Substitutions in a nanobody against ZapA

The target is the bacterial cell division protein ZapA: MNESVNNPVAIEIQIYGQTFKLRAPAHEHDRIRKAAKIVDDTMREVKSAQTTIDSCRLAIQSAFLIALDLLTLKDDIHAEAGLTEEVKRRVDNLTKKIEEFLSSQ

The starting nanobody, numbered sequentially along its chain: EVQLVESGGGLVQPGGSLRLSCAASGFTLGSYTMSWVRQAPGKGLEWVSYIFAGVDLANYADSVKGRFTISRDNSKNTLYLQMNSLRAEDTASYYCARRYLLLESYDVWGQGTLVTVSS

This is the structural model for those sequences.
Amino acid sequence: MNESVNNPVAIEIQIYGQTFKLRAPAHEHDRIRKAAKIVDDTMREVKSAQTTIDSCRLAIQSAFLIALDLLTLKDDIHAEAGLTEEVKRRVDNLTKKIEEFLSSQ
Amino acid sequence: EVQLVESGGGLVQPGGSLRLSCAASGFTLGSYTMSWVRQAPGKGLEWVSYIFAGVDLANYADSVKGRFTISRDNSKNTLYLQMNSLRAEDTASYYCARRYLLLESYDVWGQGTLVTVSS
């Protein structure tokens, strides 16, 4: 067991001027910083488009937009899985037809 | 197949107005952040405006704020750019483009429509 790789280490992130102190394994820190950047960038884009928005509405609007991106990714993953299954089914059908032909010779 | 087709460009005098259209096919336009990008003759690409996926909010480049308005009509699957108070420096090919995700680069481009502002 490699427990030193999984030991939580302190990490500090900032999102829209707010500081968050977390503990996570060191190999997770880059992912955590990337997530913080996504939220921070989204909040700054919404604020630029609606300069009078209050902080609570800004955070909610930003979370909604990130959720729309999540749904877009999930929909595309499902479509790709469905297409893959259709291709597999067509290959299986062709394989069976070829096997039947070869057996009849 | 995913496509964007721009139209509405032309020749106009300074101070005039034009409305550009961008018809989308193969995807639901309102589900994506959509942008207008322009390229003046012999110059690089310049971002003009974008409208957020799912909501009626938009951002504009400083050079066009107050003069241009981006909008969409989801029933026609069409993006618009209303350009008012046109200036010679607005002369460019105008492209509509789709962002696959909000913070990403553009993954689908139209072929462009030429706007010439000349006296």

No binder here has been made or tested, so all structures and binding effects are predictions.

Problem: Would you expect changing CDR3 tyrosine 100 to isoleucine to loosen the binder's hold?

Solution: No, the predicted hold is about the same, so the starting design remains the current lead. Ile100 still packs on target Leu73 but gives up Thr72 and Asp76. Binder Ser31 and Tyr32 form hydrogen bonds to those residues, perhaps compensating.

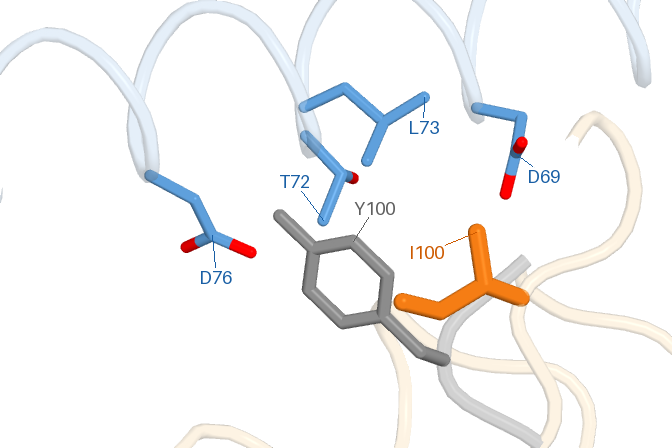
Tyrosine 100 to isoleucine near target Thr72, Leu73 and Asp76, with the old side chain gray, the new orange and the target blue. Each close-up shows one of several predicted models, with close polar atoms joined by dashes; a bond that most other predictions lack is treated as absent in the text.

Problem: Does changing CDR1 serine 31 to arginine and CDR3 leucine 102 to tyrosine hurt binding?

Solution: No, it is predicted to help, and this variant becomes the current lead. Ser31 only grazes target Thr72, whereas Arg31 bonds to it through the backbone and forms a salt bridge with Asp75. Residue 102 shifts from target Thr42 and Leu65 to Ile38 and Leu73. Either substitution could be responsible.

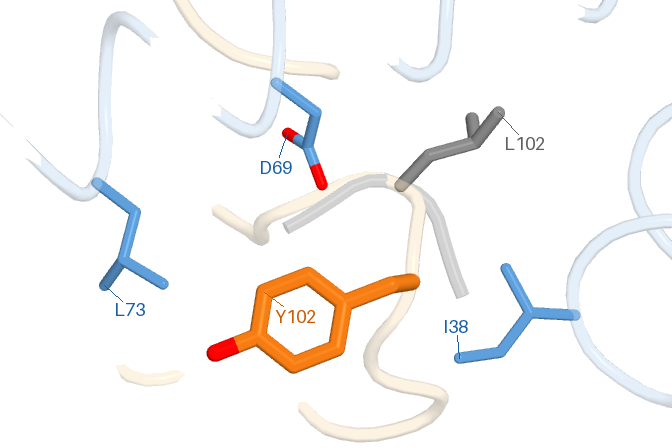
Leucine 102 to tyrosine near target Ile38, Asp69 and Leu73, with the old binder overlaid on the new pose.

Problem: With tyrosine 32 changed to serine and leucine 101 to isoleucine, does the variant bind less or more avidly than the current lead?

Solution: Less avidly, as modelled. Ser32 loses the tyrosine's packing on target Thr72 and hydrogen bond to Asp76, probably for lack of reach. Ile101 keeps the leucine's contacts and adds target Ile66, but binder Tyr102 loses its backbone bond to Asp69.

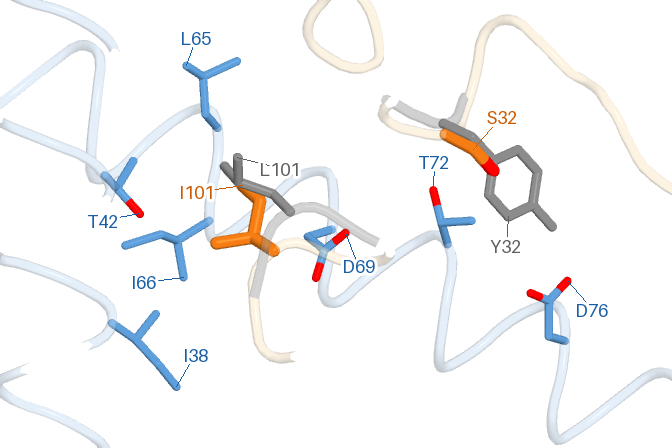
Tyrosine 32 to serine and leucine 101 to isoleucine near target Leu65, Ile66, Thr72 and Asp76.

Problem: Would you expect changing tyrosine 50 to leucine and asparagine 59 to tyrosine, both in CDR2, to loosen the hold?

Solution: Yes, the predicted hold is far looser. In the current lead, Tyr50 hydrogen-bonds to target Glu45, and Asn59 to Ser48 and the backbone of Glu45 and Ala49. The variant cannot be placed reliably on the target, so no new contacts explain the drop.

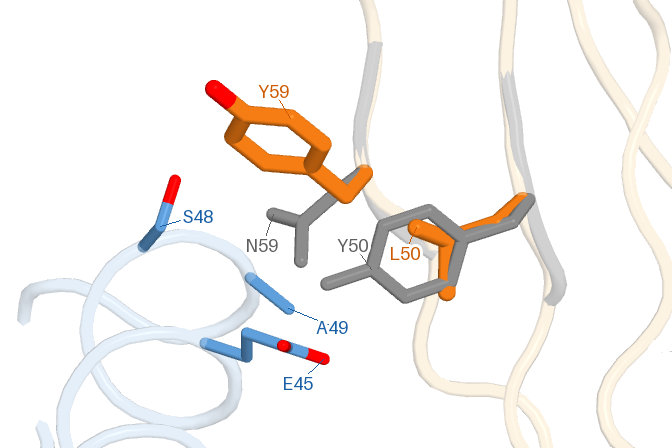
Tyrosine 50 to leucine and asparagine 59 to tyrosine, overlaid on the earlier pose near target Glu45, Ser48 and Ala49.

Problem: Does changing CDR2 alanine 53 to valine and tyrosine 100 to arginine hurt binding?

Solution: No, predicted binding is essentially unchanged, and the current lead stays. Val53 packs on target Leu68, which alanine only brushes. Arg100 trades the ring's packing on Asp69, Thr72 and Leu73 for a salt bridge with Asp76. Gains and losses may cancel.

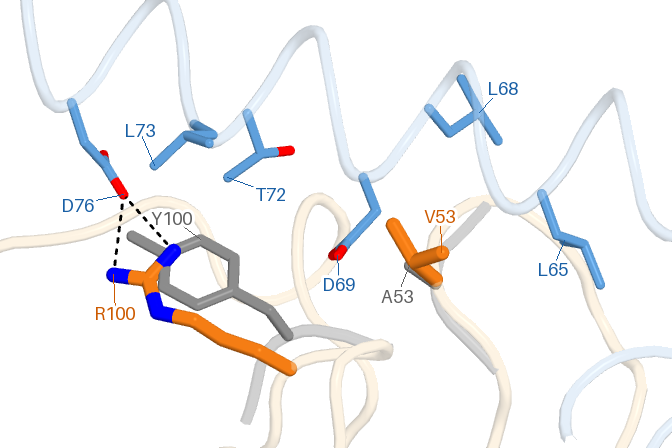
Alanine 53 to valine and tyrosine 100 to arginine near target Leu68, Leu73 and Asp76.

Problem: Does the variant changing tyrosine 50 to serine and CDR3 glutamate 104 to arginine bind less or more avidly?

Solution: More avidly in the prediction, making it the current lead. Glu104 pairs with target Lys37 but sits near the like-charged Asp41, while Arg104 forms salt bridges with Asp41 and Glu45. Ser50 loses the tyrosine's hydrogen bond to Glu45. Matching this acidic patch plausibly helps, though the substitutions are not separated.

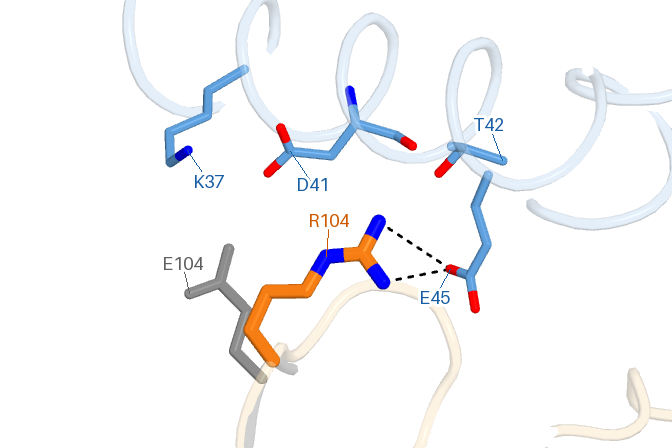
Glutamate 104 to arginine near target Lys37, Asp41 and Glu45.

Problem: Would you expect changing asparagine 59 to arginine to loosen the hold?

Solution: No, the computed hold is about equal, and the substitution is not kept. Arg59 preserves the hydrogen bond to target Ser48 and packing on Ala49. It also rests against Glu45, but without a salt bridge.

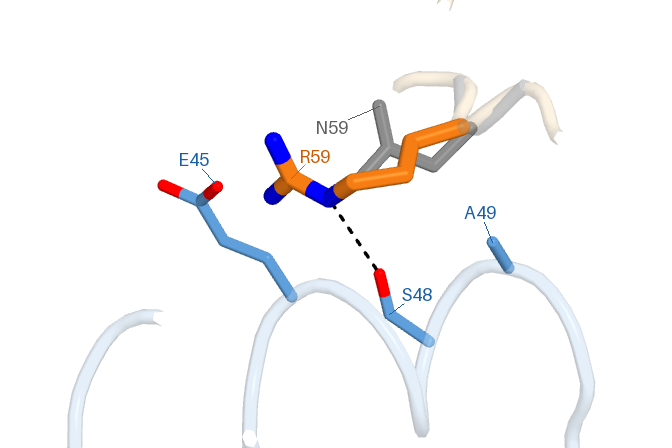
Asparagine 59 to arginine near target Glu45, Ser48 and Ala49.

Problem: Does changing CDR1 threonine 33 to leucine hurt binding?

Solution: No, it improves predicted binding and joins the current lead. Thr33 has no lasting target contact, and Leu33 merely grazes Glu45. Binder Leu101 gains packing on target Ile66, so the benefit may be indirect, through the positioning of CDR3.

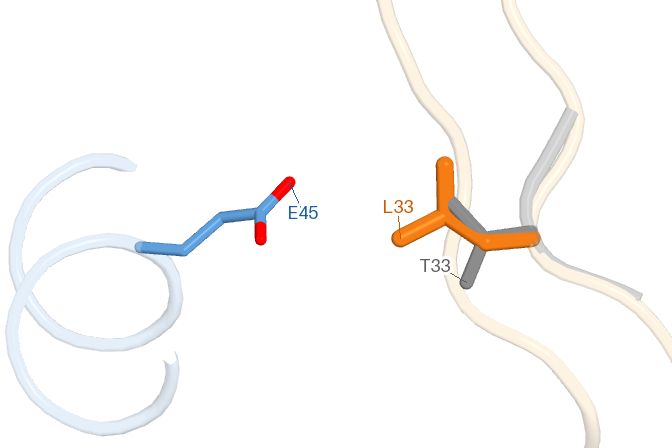
Threonine 33 to leucine near target Glu45.

Problem: Does changing serine 50 to tyrosine and tyrosine 102 to leucine make the binder less or more avid?

Solution: It is predicted to be about equally avid, so the current lead stands. Tyr50 restores the hydrogen bond to target Glu45, and Leu102 exchanges Leu73 for Asp69 and Leu70 while keeping Ile38. Binder Arg31 and Arg99 lose their salt bridges, possibly offsetting any gain.

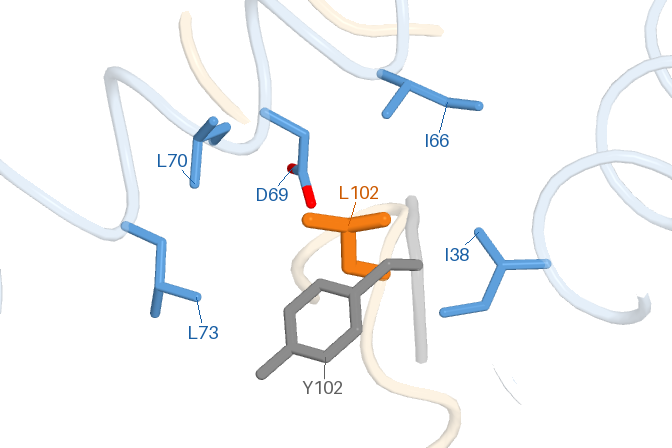
Tyrosine 102 to leucine near target Ile38, Leu70 and Leu73.

Problem: Would you expect changing CDR1 glycine 30 to serine and tyrosine 102 to leucine to loosen the hold?

Solution: No, the modelled hold is much the same, and neither substitution is kept. Residue 30 makes no stable contact either way. Leu102 leaves target Ile38 and Leu73 for Ile66, Asp69 and Leu70, retaining its backbone bond to Asp69. This largely hydrophobic patch seems to accept either side chain.

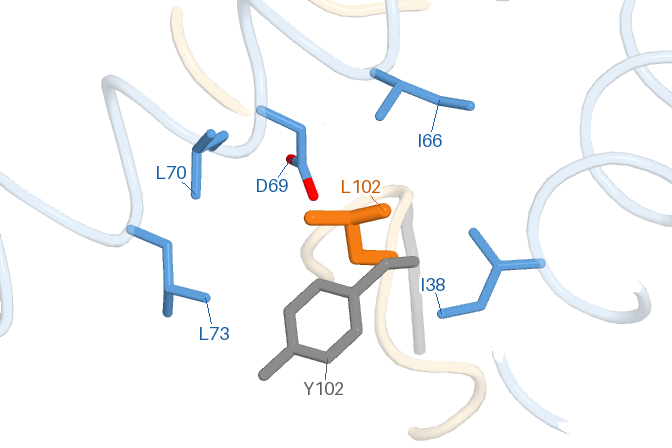
Tyrosine 102 to leucine near target Ile38, Ile66, Leu70 and Leu73.

Problem: Does changing leucine 33 to phenylalanine and CDR2 phenylalanine 52 to leucine hurt binding?

Solution: Yes, predicted binding suffers greatly. Phe52 packs on target Glu45, Val46 and Leu65, whereas Leu52 hardly reaches Val46 and Leu65. Phe33 now presses on Glu45, which loses its salt bridge with binder Arg99. Poorer filling at 52, crowding at 33 or both could be the cause.

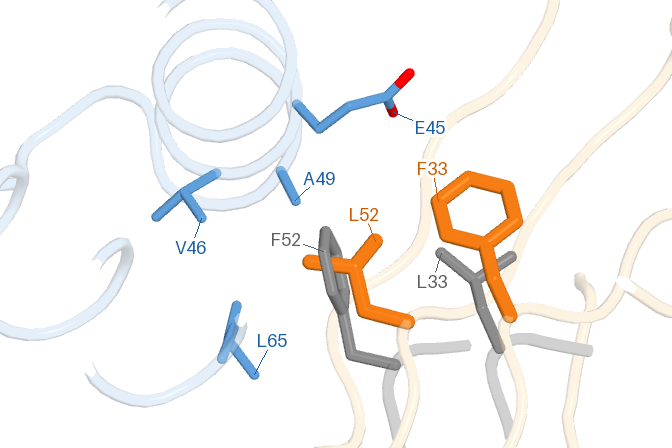
Leucine 33 to phenylalanine and phenylalanine 52 to leucine near target Glu45, Val46 and Leu65.

Problem: Does the arginine 31 to tyrosine variant bind less or more avidly than the current lead?

Solution: Less avidly, by prediction. The backbone bond to target Thr72 survives, but neutral tyrosine cannot form the salt bridge with Asp75. With no other contact changing, that charge pair appears to matter.

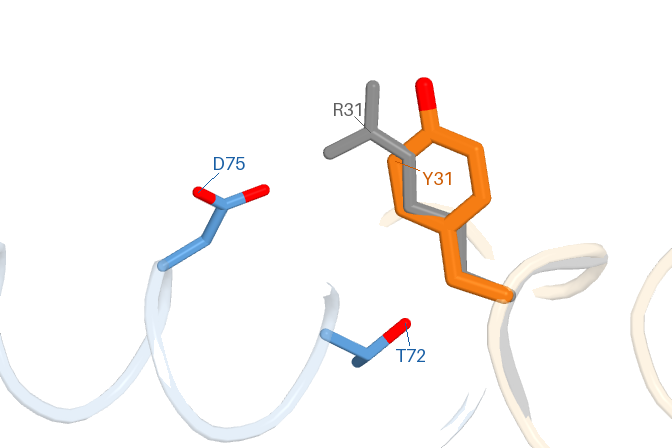
Arginine 31 to tyrosine near target Thr72 and Asp75.

Problem: Would you expect changing asparagine 59 to lysine and leucine 101 to phenylalanine to loosen the hold?

Solution: Yes, the computed hold loosens. Lys59 gains a salt bridge with target Glu45 but drops the hydrogen bonds to Ser48 and the Glu45 backbone. Phe101 keeps target Leu65 and Asp69 but loses Thr42 and Ile66, so the ring may fit less snugly. Either loss could outweigh the new charge pair.

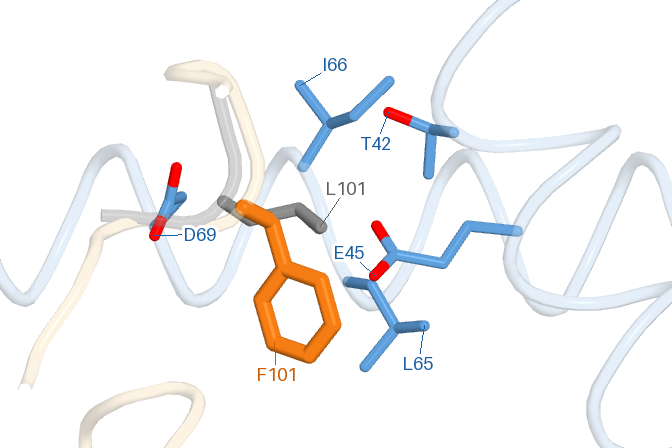
Leucine 101 to phenylalanine near target Thr42, Leu65, Ile66 and Asp69.

Problem: Does changing tyrosine 102 to asparagine hurt binding?

Solution: Yes, it is predicted to hurt. Asn102 still touches target Ile38 and adds a hydrogen bond to Asp69, but loses Leu73. Leucine also lacks that contact and is tolerated, so the likelier problem is a small polar group among hydrophobic neighbors.

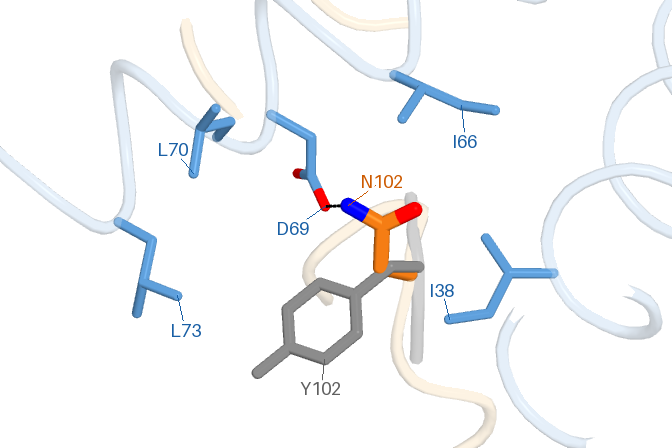
Tyrosine 102 to asparagine near target Ile38, Asp69 and Leu73.

Problem: Does the CDR3 serine 105 to tyrosine variant bind less or more avidly?

Solution: About equally avidly, as modelled, so the current lead is retained. Neither side chain makes lasting contact with the target, and the added ring apparently has nothing to engage.

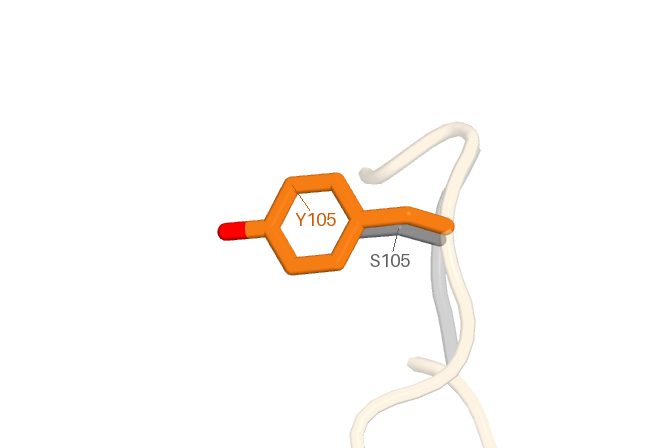
Serine 105 to tyrosine, with no target residue close enough to draw.

Problem: Would you expect changing alanine 53 to isoleucine to loosen the hold?

Solution: Yes, the predicted hold is far looser. Ala53 lightly touches target Leu65 and Leu68, while Ile53 packs on Leu68 and Asp69. Binder Leu101 loses target Thr42, although Arg104 regains a salt bridge with Asp41. Since the smaller valine is tolerated in a double variant, crowding is plausible, but the contacts alone do not explain so large a drop.

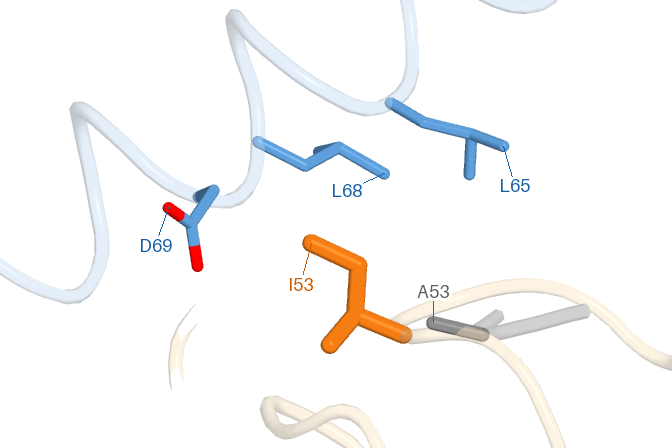
Alanine 53 to isoleucine near target Leu65, Leu68 and Asp69.

The best design overall carries serine 31 to arginine, threonine 33 to leucine, tyrosine 50 to serine, leucine 102 to tyrosine and glutamate 104 to arginine. It is predicted to bind far better than the start, with moderate confidence in its interface.

Its sequence: EVQLVESGGGLVQPGGSLRLSCAASGFTLGRYLMSWVRQAPGKGLEWVSSIFAGVDLANYADSVKGRFTISRDNSKNTLYLQMNSLRAEDTASYYCARRYLYLRSYDVWGQGTLVTVSS

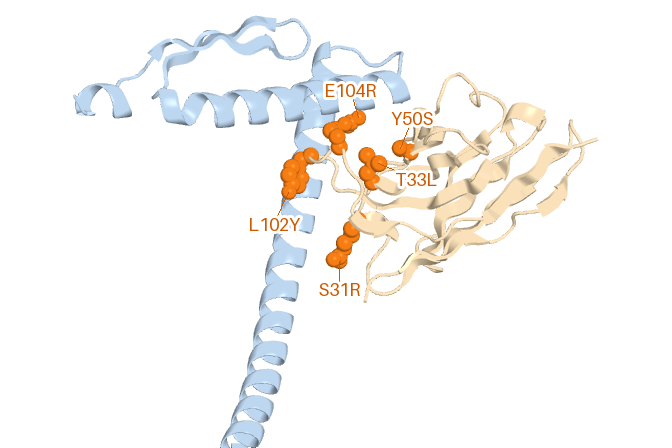
The final complex, with the target pale blue, the binder pale orange and the side chains that differ from the start as orange spheres.

Against this helical face of ZapA, the predictions favor hydrophobic packing flanked by positive charge. Binder Phe52 covers target Val46 and Leu65, Leu101 fits against Thr42, Leu65 and Ile66, and position 102 suits tyrosine or leucine. The backbones of 101 and 102 bond to target Asp69, and leucine at 33 may support this arrangement. Binder Arg31 pairs with target Asp75, and Arg99 and Arg104 with Glu45. Binder Tyr32 hydrogen-bonds to target Asp76, and position 59 favors asparagine or arginine, which both bond to Ser48. Positions 30, 100 and 105 appear more forgiving.

The predictions argue against losing the charge at 31, putting a small polar residue at 102 or placing isoleucine at 53. On evidence from paired substitutions only, they also discourage shrinking Tyr32 or Phe52, replacing Leu101, or combining Leu50 with Tyr59.